Researcher: The target is an AcrR family transcriptional regulator from Pseudomonadota.

Target sequence: MEEVAKRAKVGIGTLYRRFATREALLAATSNERFMAVATTSRARAVNLEPGDALRQFLEELAENTSVYHSLAASLGTVIQHGTPGCTAITAEGQRLLQCAQEAGIVRPDASFDDIICVVSAIAIAVEKSSAPTVRIAHLVDLLLDGMRVR

Starting minibinder: SESLEERLMRKKIEARELFKRLQRLLSKPGPLSPEDEEEIDRLMDELLEIYKEMDELEEKIEKEEDEDEDED

Co-folded model of the target and the binder:
Amino acid sequence: MEEVAKRAKVGIGTLYRRFATREALLAATSNERFMAVATTSRARAVNLEPGDALRQFLEELAENTSVYHSLAASLGTVIQHGTPGCTAITAEGQRLLQCAQEAGIVRPDASFDDIICVVSAIAIAVEKSSAPTVRIAHLVDLLLDGMRVR
Amino acid sequence: SESLEERLMRKKIEARELFKRLQRLLSKPGPLSPEDEEEIDRLMDELLEIYKEMDELEEKIEKEEDEDEDED
């Protein structure tokens, strides 16, 4: 006799209730963008030392977050959702941060939440910039200088 | 006239189409144009309003089902 688990009740919540907030909807609709950032970062990192891998991930995340003002302004809340893209960004960012800390490059008390907060601020700052890629690179460099082991 | 269930189904179809458009815009490679940002603003607002209406419709349907069962 199969005691069929009520799998339909697990994970069958209506999609619209899962998107009842602006941030949840942003997480869902940005899923492919976040997945691309995470997968490109994982592939890139095999050829980079930990500090460069982290820097380029943060630059790409800031750039992809700055594309839409509401996403930039609420990144910290958006990233906490359980979509595959948000999960992938969180896992990759935490992995890269840990690698940079283990390599002695980034101070051990820096948290992923701190980094996301600053990435959100950078994305807001460059949202209307005429040269956002250059500005993002500079701001991320300043952030990482401030997070170095000293 | 349109039943509550028919209205809910129509809203679900509309929401799904708007969600796909929004998802496509937010998945584009490279920077979004100001026109795309304005469209995303509009779609976000419209979609969230439709989701609110769908919640209200579902609550009305559930309430009417409960009242019908208790009328004996």

Modeller: All structures and effects on binding discussed here come from computation, not experiment.

Researcher: How does p.Met44Lys/p.Glu58Asp in the binder change affinity for the target?

Modeller: It probably lowers it sharply. In the starting design, our template, Met44 in helix 2 rests against target Arg22, Leu25 and Leu26, while Glu58 hydrogen-bonds to target Tyr16. The mutant cannot be placed reliably. Lysine may suit that greasy, positively charged patch poorly, but the shorter Asp58 could also contribute.

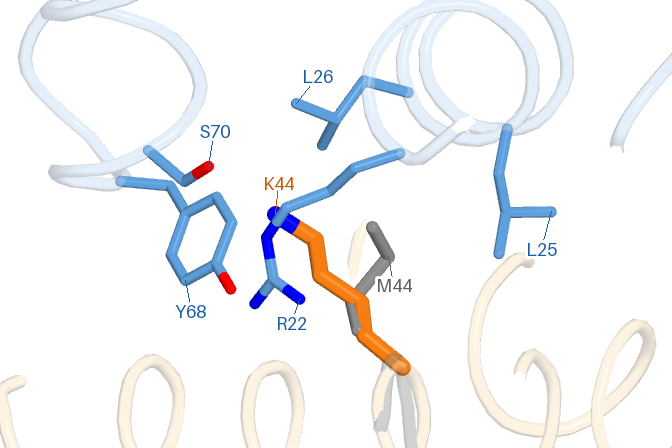
Replacement p.Met44Lys overlaid on the earlier pose near target Arg22, Leu25 and Leu26, with the old side chain gray, the new orange and target residues blue. These views use one predicted model apiece and draw its polar contacts as dashes; the text counts only contacts that most of the models share.

Researcher: Does the binder bind better with p.Ile40Val?

Modeller: Yes, it is predicted to. Both side chains pack against target Tyr68 from helix 2, and binder Leu32 loses contact with target Val67. The smaller valine may fit more comfortably, though the contacts don't explain the gain. This mutant becomes the template.

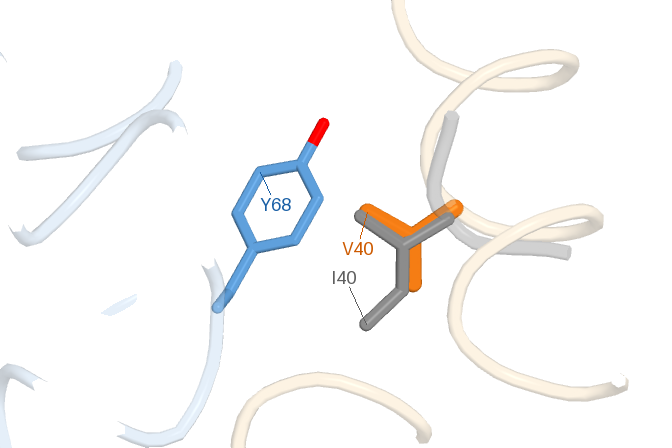
Replacement p.Ile40Val beside target Tyr68.

Researcher: Would p.Gln23Ser/p.Met44Glu/p.Glu65Gly compromise the binder's hold?

Modeller: Yes, probably severely. Ser23 in helix 1 only grazes target Thr29, where glutamine packed, and Gly65 gives up a salt bridge to target Lys9. Glu44 pairs with target Arg22 but leaves Leu26, and the binder shifts. Both charged residues tried at 44 accompany large losses, suggesting a need for hydrophobicity, though neither comes alone.

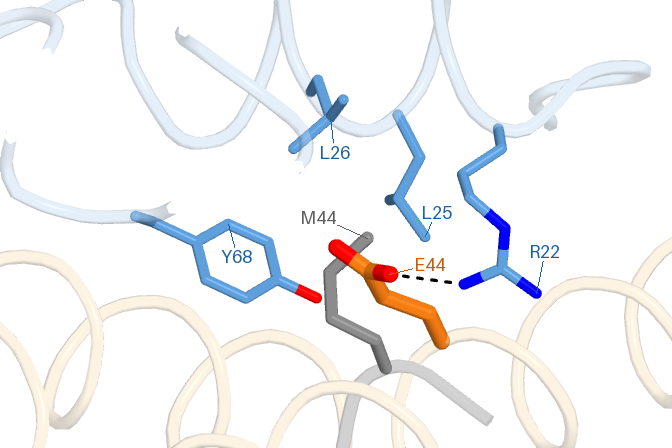
Replacement p.Met44Glu among target Arg22, Leu25, Leu26 and Tyr68.

Researcher: What does p.Leu47Phe/p.Leu48Asp do to affinity?

Modeller: It probably lowers it. Phe47 keeps the helix 2 contact with target Leu25. Asp48 loses its own contact with that leucine while forming a salt bridge to target Arg22. The charge pair may not repay the lost nonpolar packing, but phenylalanine could share the blame.

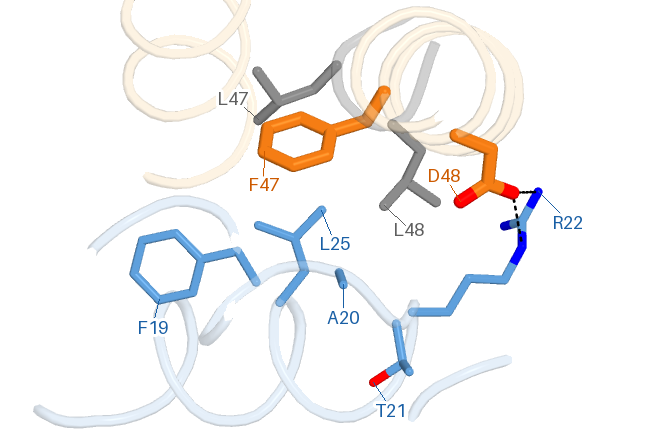
Replacements p.Leu47Phe/p.Leu48Asp near target Arg22 and Leu25.

Researcher: Is binding better with p.Pro31Glu?

Modeller: No, it is predicted to be about the same. Pro31, in the loop between the helices, just brushes target Val67. Glutamate hydrogen-bonds to the backbone of target Lys128, but the pose moves and binder Phe19 loses target Phe19, perhaps offsetting that bond.

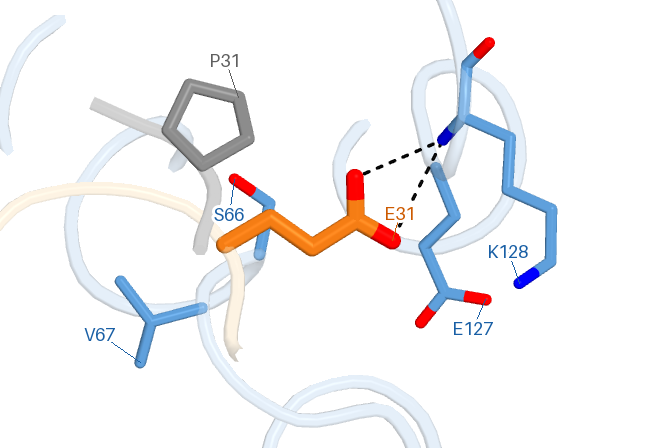
Replacement p.Pro31Glu near target Val67 and Lys128.

Researcher: Would p.Lys28Gln/p.Glu37Phe/p.Leu48Phe loosen the hold?

Modeller: Yes, a large loss is expected. Loop residue 28 keeps its backbone hydrogen bond to target Arg33. Phe37 extends beyond target Tyr68 to His69 and Glu127, and Phe48 adds target Thr21 to Arg22 and Leu25. Yet the binder moves, breaking Asp55's salt bridge to target Arg17. The bulky rings may displace helix 2, though neither is isolated.

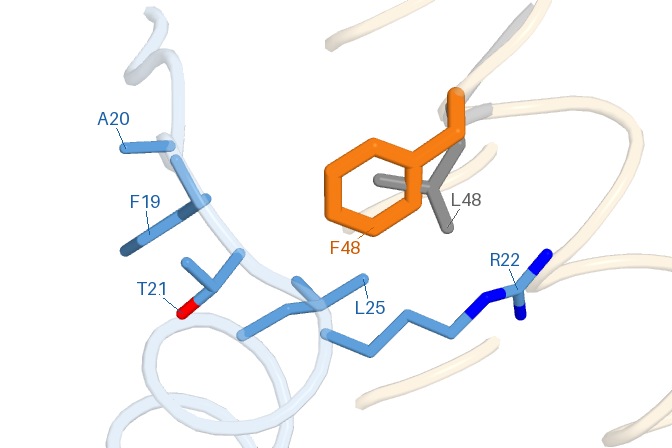
Replacement p.Leu48Phe near target Thr21, Arg22 and Leu25, with the old binder overlaid on the new pose.

Researcher: How does p.Asp41Met affect affinity?

Modeller: It probably reduces it. Asp41 in helix 2 hydrogen-bonds to target Tyr68, whereas methionine scarcely reaches the ring. Losing a good hydrogen-bond acceptor without gaining packing is the likely cause.

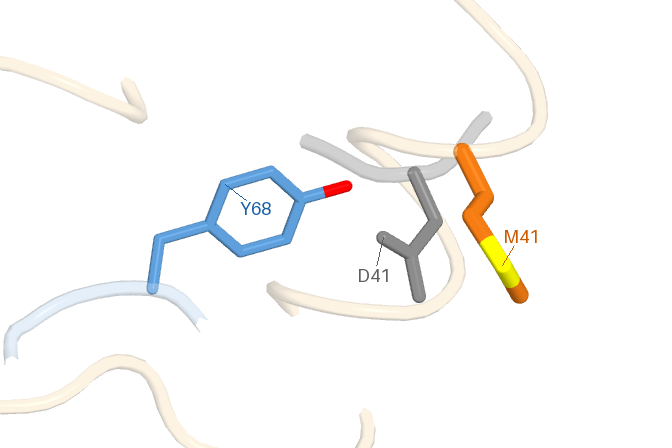
Replacement p.Asp41Met beside target Tyr68.

Researcher: Does p.Met9Glu/p.Arg16Lys improve binding?

Modeller: No, the prediction is about level. Neither helix 1 position has a lasting target contact before or after. The pose shifts, and binder Tyr51 and Met54 leave target Tyr16, apparently at little cost.

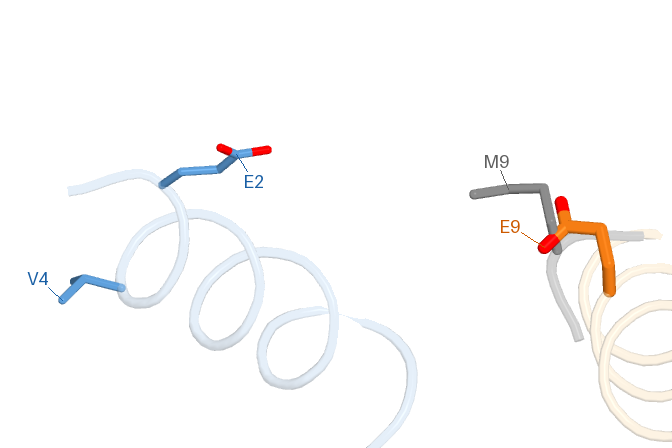
Replacement p.Met9Glu with target Glu2 and Val4.

Researcher: Would p.Leu8Arg weaken the hold?

Modeller: Unlikely; it probably stays the same. Neither leucine nor arginine engages the target steadily from this early stretch of helix 1, so the charge presumably meets only water.

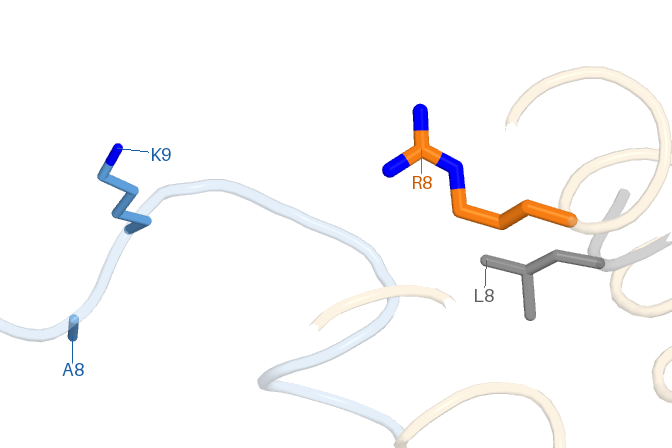
Replacement p.Leu8Arg with target Ala8 and Lys9.

Researcher: How does p.Leu8Tyr/p.Leu47Ser/p.Asp72Asn change affinity?

Modeller: It probably raises it. Tyr8 reaches target Val10, giving that position a contact. Ser47 largely withdraws from target Leu25, and binder Tyr51 packs there as the pose adjusts. Residue 72, at the tail, remains free. The new aromatic packing may help, but credit belongs to the set, and all three replacements enter the template.

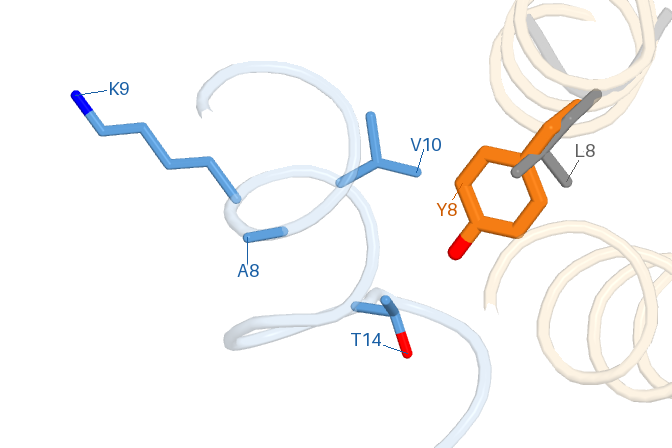
Replacement p.Leu8Tyr near target Val10.

Researcher: Does the binder do better with p.Glu65Arg?

Modeller: No, predicted binding is about the same. Glu65, late in helix 2, lies against target Arg7, while arginine finds no steady partner. That peripheral contact seems dispensable.

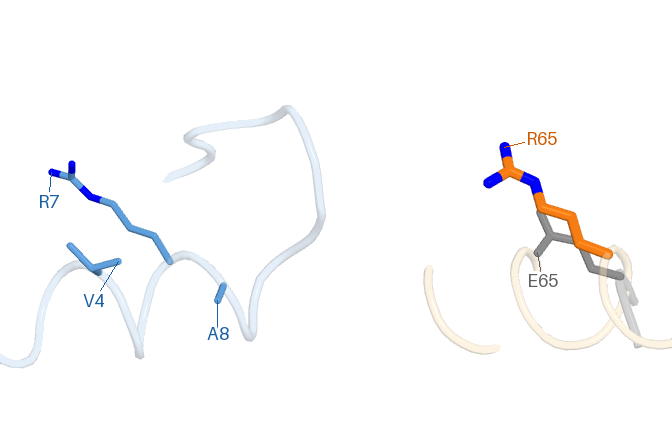
Replacement p.Glu65Arg with target Val4, Arg7 and Ala8.

Researcher: Would p.Phe19Tyr/p.Tyr51Phe/p.Asn72Asp compromise the hold?

Modeller: Yes, it likely would. Tyr19 in helix 1 retains the packing on target Phe19, Leu25, Ala28 and Thr29, and hydrogen-bonds to the Ala28 backbone. Phe51 adds target Tyr16 to Phe19 and Leu25, and residue 72 stays free. However, the binder shifts and its Leu22 loses target Thr29. The added hydroxyl may disturb a close fit, but the cause is unresolved.

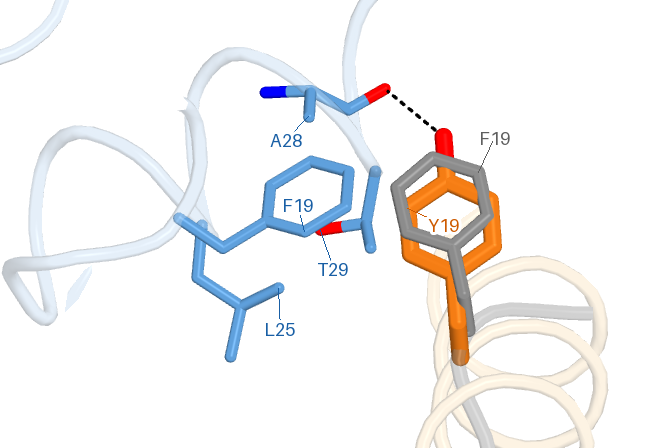
Replacement p.Phe19Tyr among target Phe19, Leu25, Ala28 and Thr29.

Researcher: What happens to affinity with p.Lys12Ala/p.Arg16Glu?

Modeller: It probably rises. Neither original helix 1 residue holds a target contact. Now Ala12 and binder Met9 pack against target Tyr16, and Glu16 forms a salt bridge with target Arg17. Removing two positive charges and shortening residue 12 plausibly lets the helix approach this basic loop. The pair joins the template.

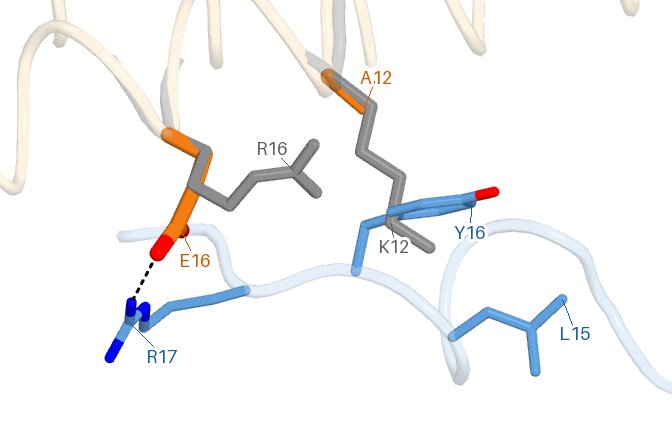
Replacements p.Lys12Ala/p.Arg16Glu near target Tyr16 and Arg17.

Researcher: Is binding stronger with p.Leu26Met?

Modeller: No, it is modelled as about equal. At the end of helix 1, methionine keeps leucine's packing on target Tyr68 and backbone hydrogen bond to Arg33, and adds target Thr29. Either hydrophobic side chain seems adequate.

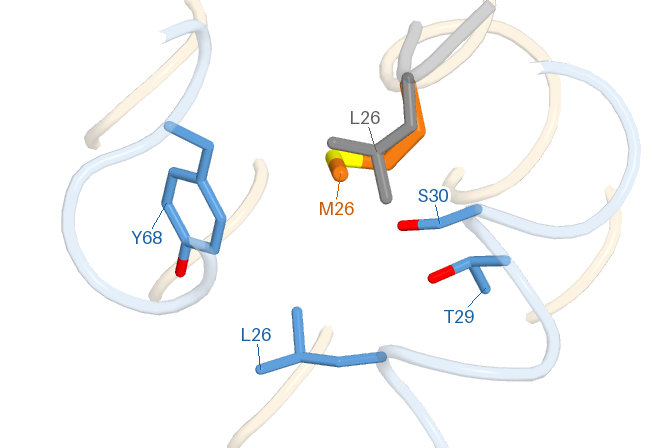
Replacement p.Leu26Met near target Thr29 and Tyr68.

Researcher: Would p.Glu65Asp loosen the hold?

Modeller: Unlikely; little change is expected. Glu65 touches target Ala8 in this template, and the shorter aspartate loses that contact. As with arginine, the position seems to contribute little.

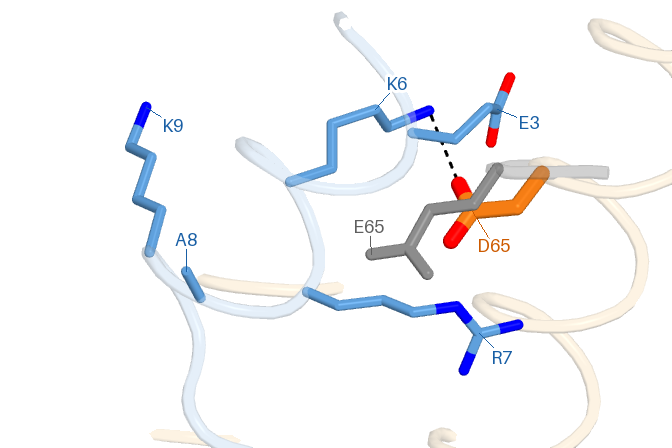
Replacement p.Glu65Asp with target Arg7, Ala8 and Lys9.

Researcher: How does p.Glu69Arg alter affinity?

Modeller: It probably leaves it unchanged. Neither side chain keeps a target contact from the far end of helix 2, which presumably explains why reversing the charge is tolerated.

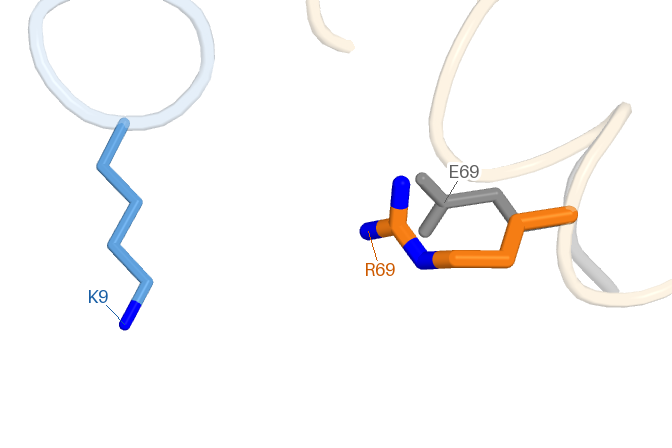
Replacement p.Glu69Arg with target Lys9.

Researcher: Does the binder bind better with p.Tyr51Trp?

Modeller: No, it is predicted to bind worse. Tryptophan keeps tyrosine's packing on target Arg18, Phe19 and Leu25 and adds a hydrogen bond to the target Arg17 backbone. The contacts don't account for the loss, though the larger ring may fit awkwardly.

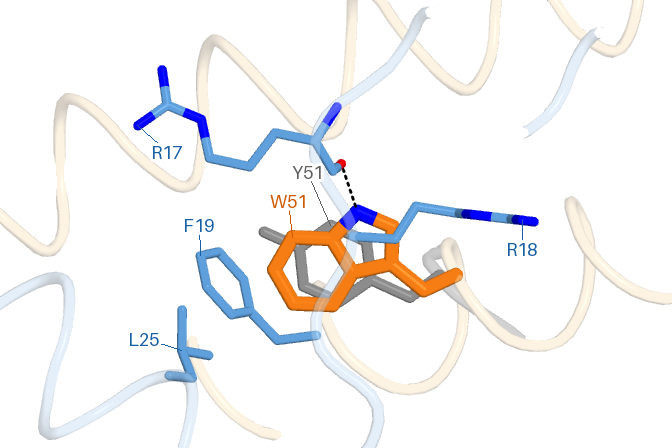
Replacement p.Tyr51Trp among target Arg17, Arg18, Phe19 and Leu25.

Researcher: Which design is best overall?

Modeller: The template carrying p.Leu8Tyr/p.Lys12Ala/p.Arg16Glu/p.Ile40Val/p.Leu47Ser/p.Asp72Asn. It is predicted to bind far better than the starting design, with a confidently modelled interface.

Final sequence: SESLEERYMRKAIEAEELFKRLQRLLSKPGPLSPEDEEEVDRLMDESLEIYKEMDELEEKIEKEEDEDEDEN

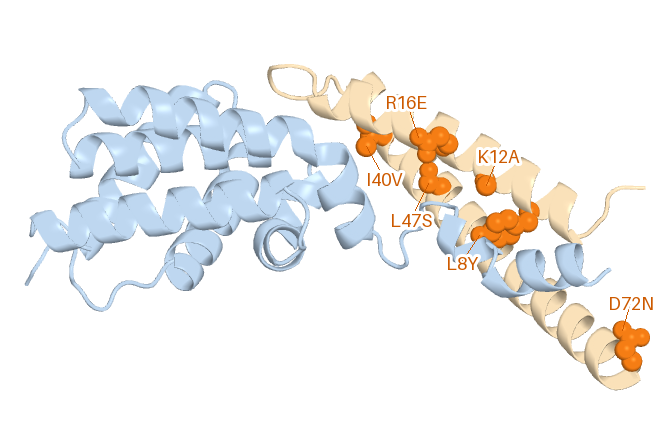
The final complex, with the target pale blue, the binder pale orange and side chains that differ from the start as orange spheres.

Researcher: What does this target want from a binder?

Modeller: The predictions favor a hydrophobic center around target Leu25, supplied by binder Phe19, Leu22, Met44, Leu48 and Tyr51. Target Tyr68 takes valine at 40, leucine or methionine at 26, and a hydrogen bond from Asp41, while the backbone at 26 and 28 holds target Arg33.

Around that center, they favor acids facing the target's arginines: binder Glu16 with Arg17, Asp45 with Arg22, and Asp55 and Glu58 with Arg18. An aromatic residue at 8 and a small one at 12 pack against target Tyr16, although their benefit appears only alongside other replacements. Position 47 can be small, and 31, 65 and 69 tolerate the changes tried.

The predictions argue against methionine at 41 and tryptophan at 51 and, less directly, against charges at 44 or 48, added bulk at 37 and 48, and tyrosine at 19. An extra hydrogen bond or salt bridge does not by itself improve predicted binding, especially when the surrounding packing is disturbed.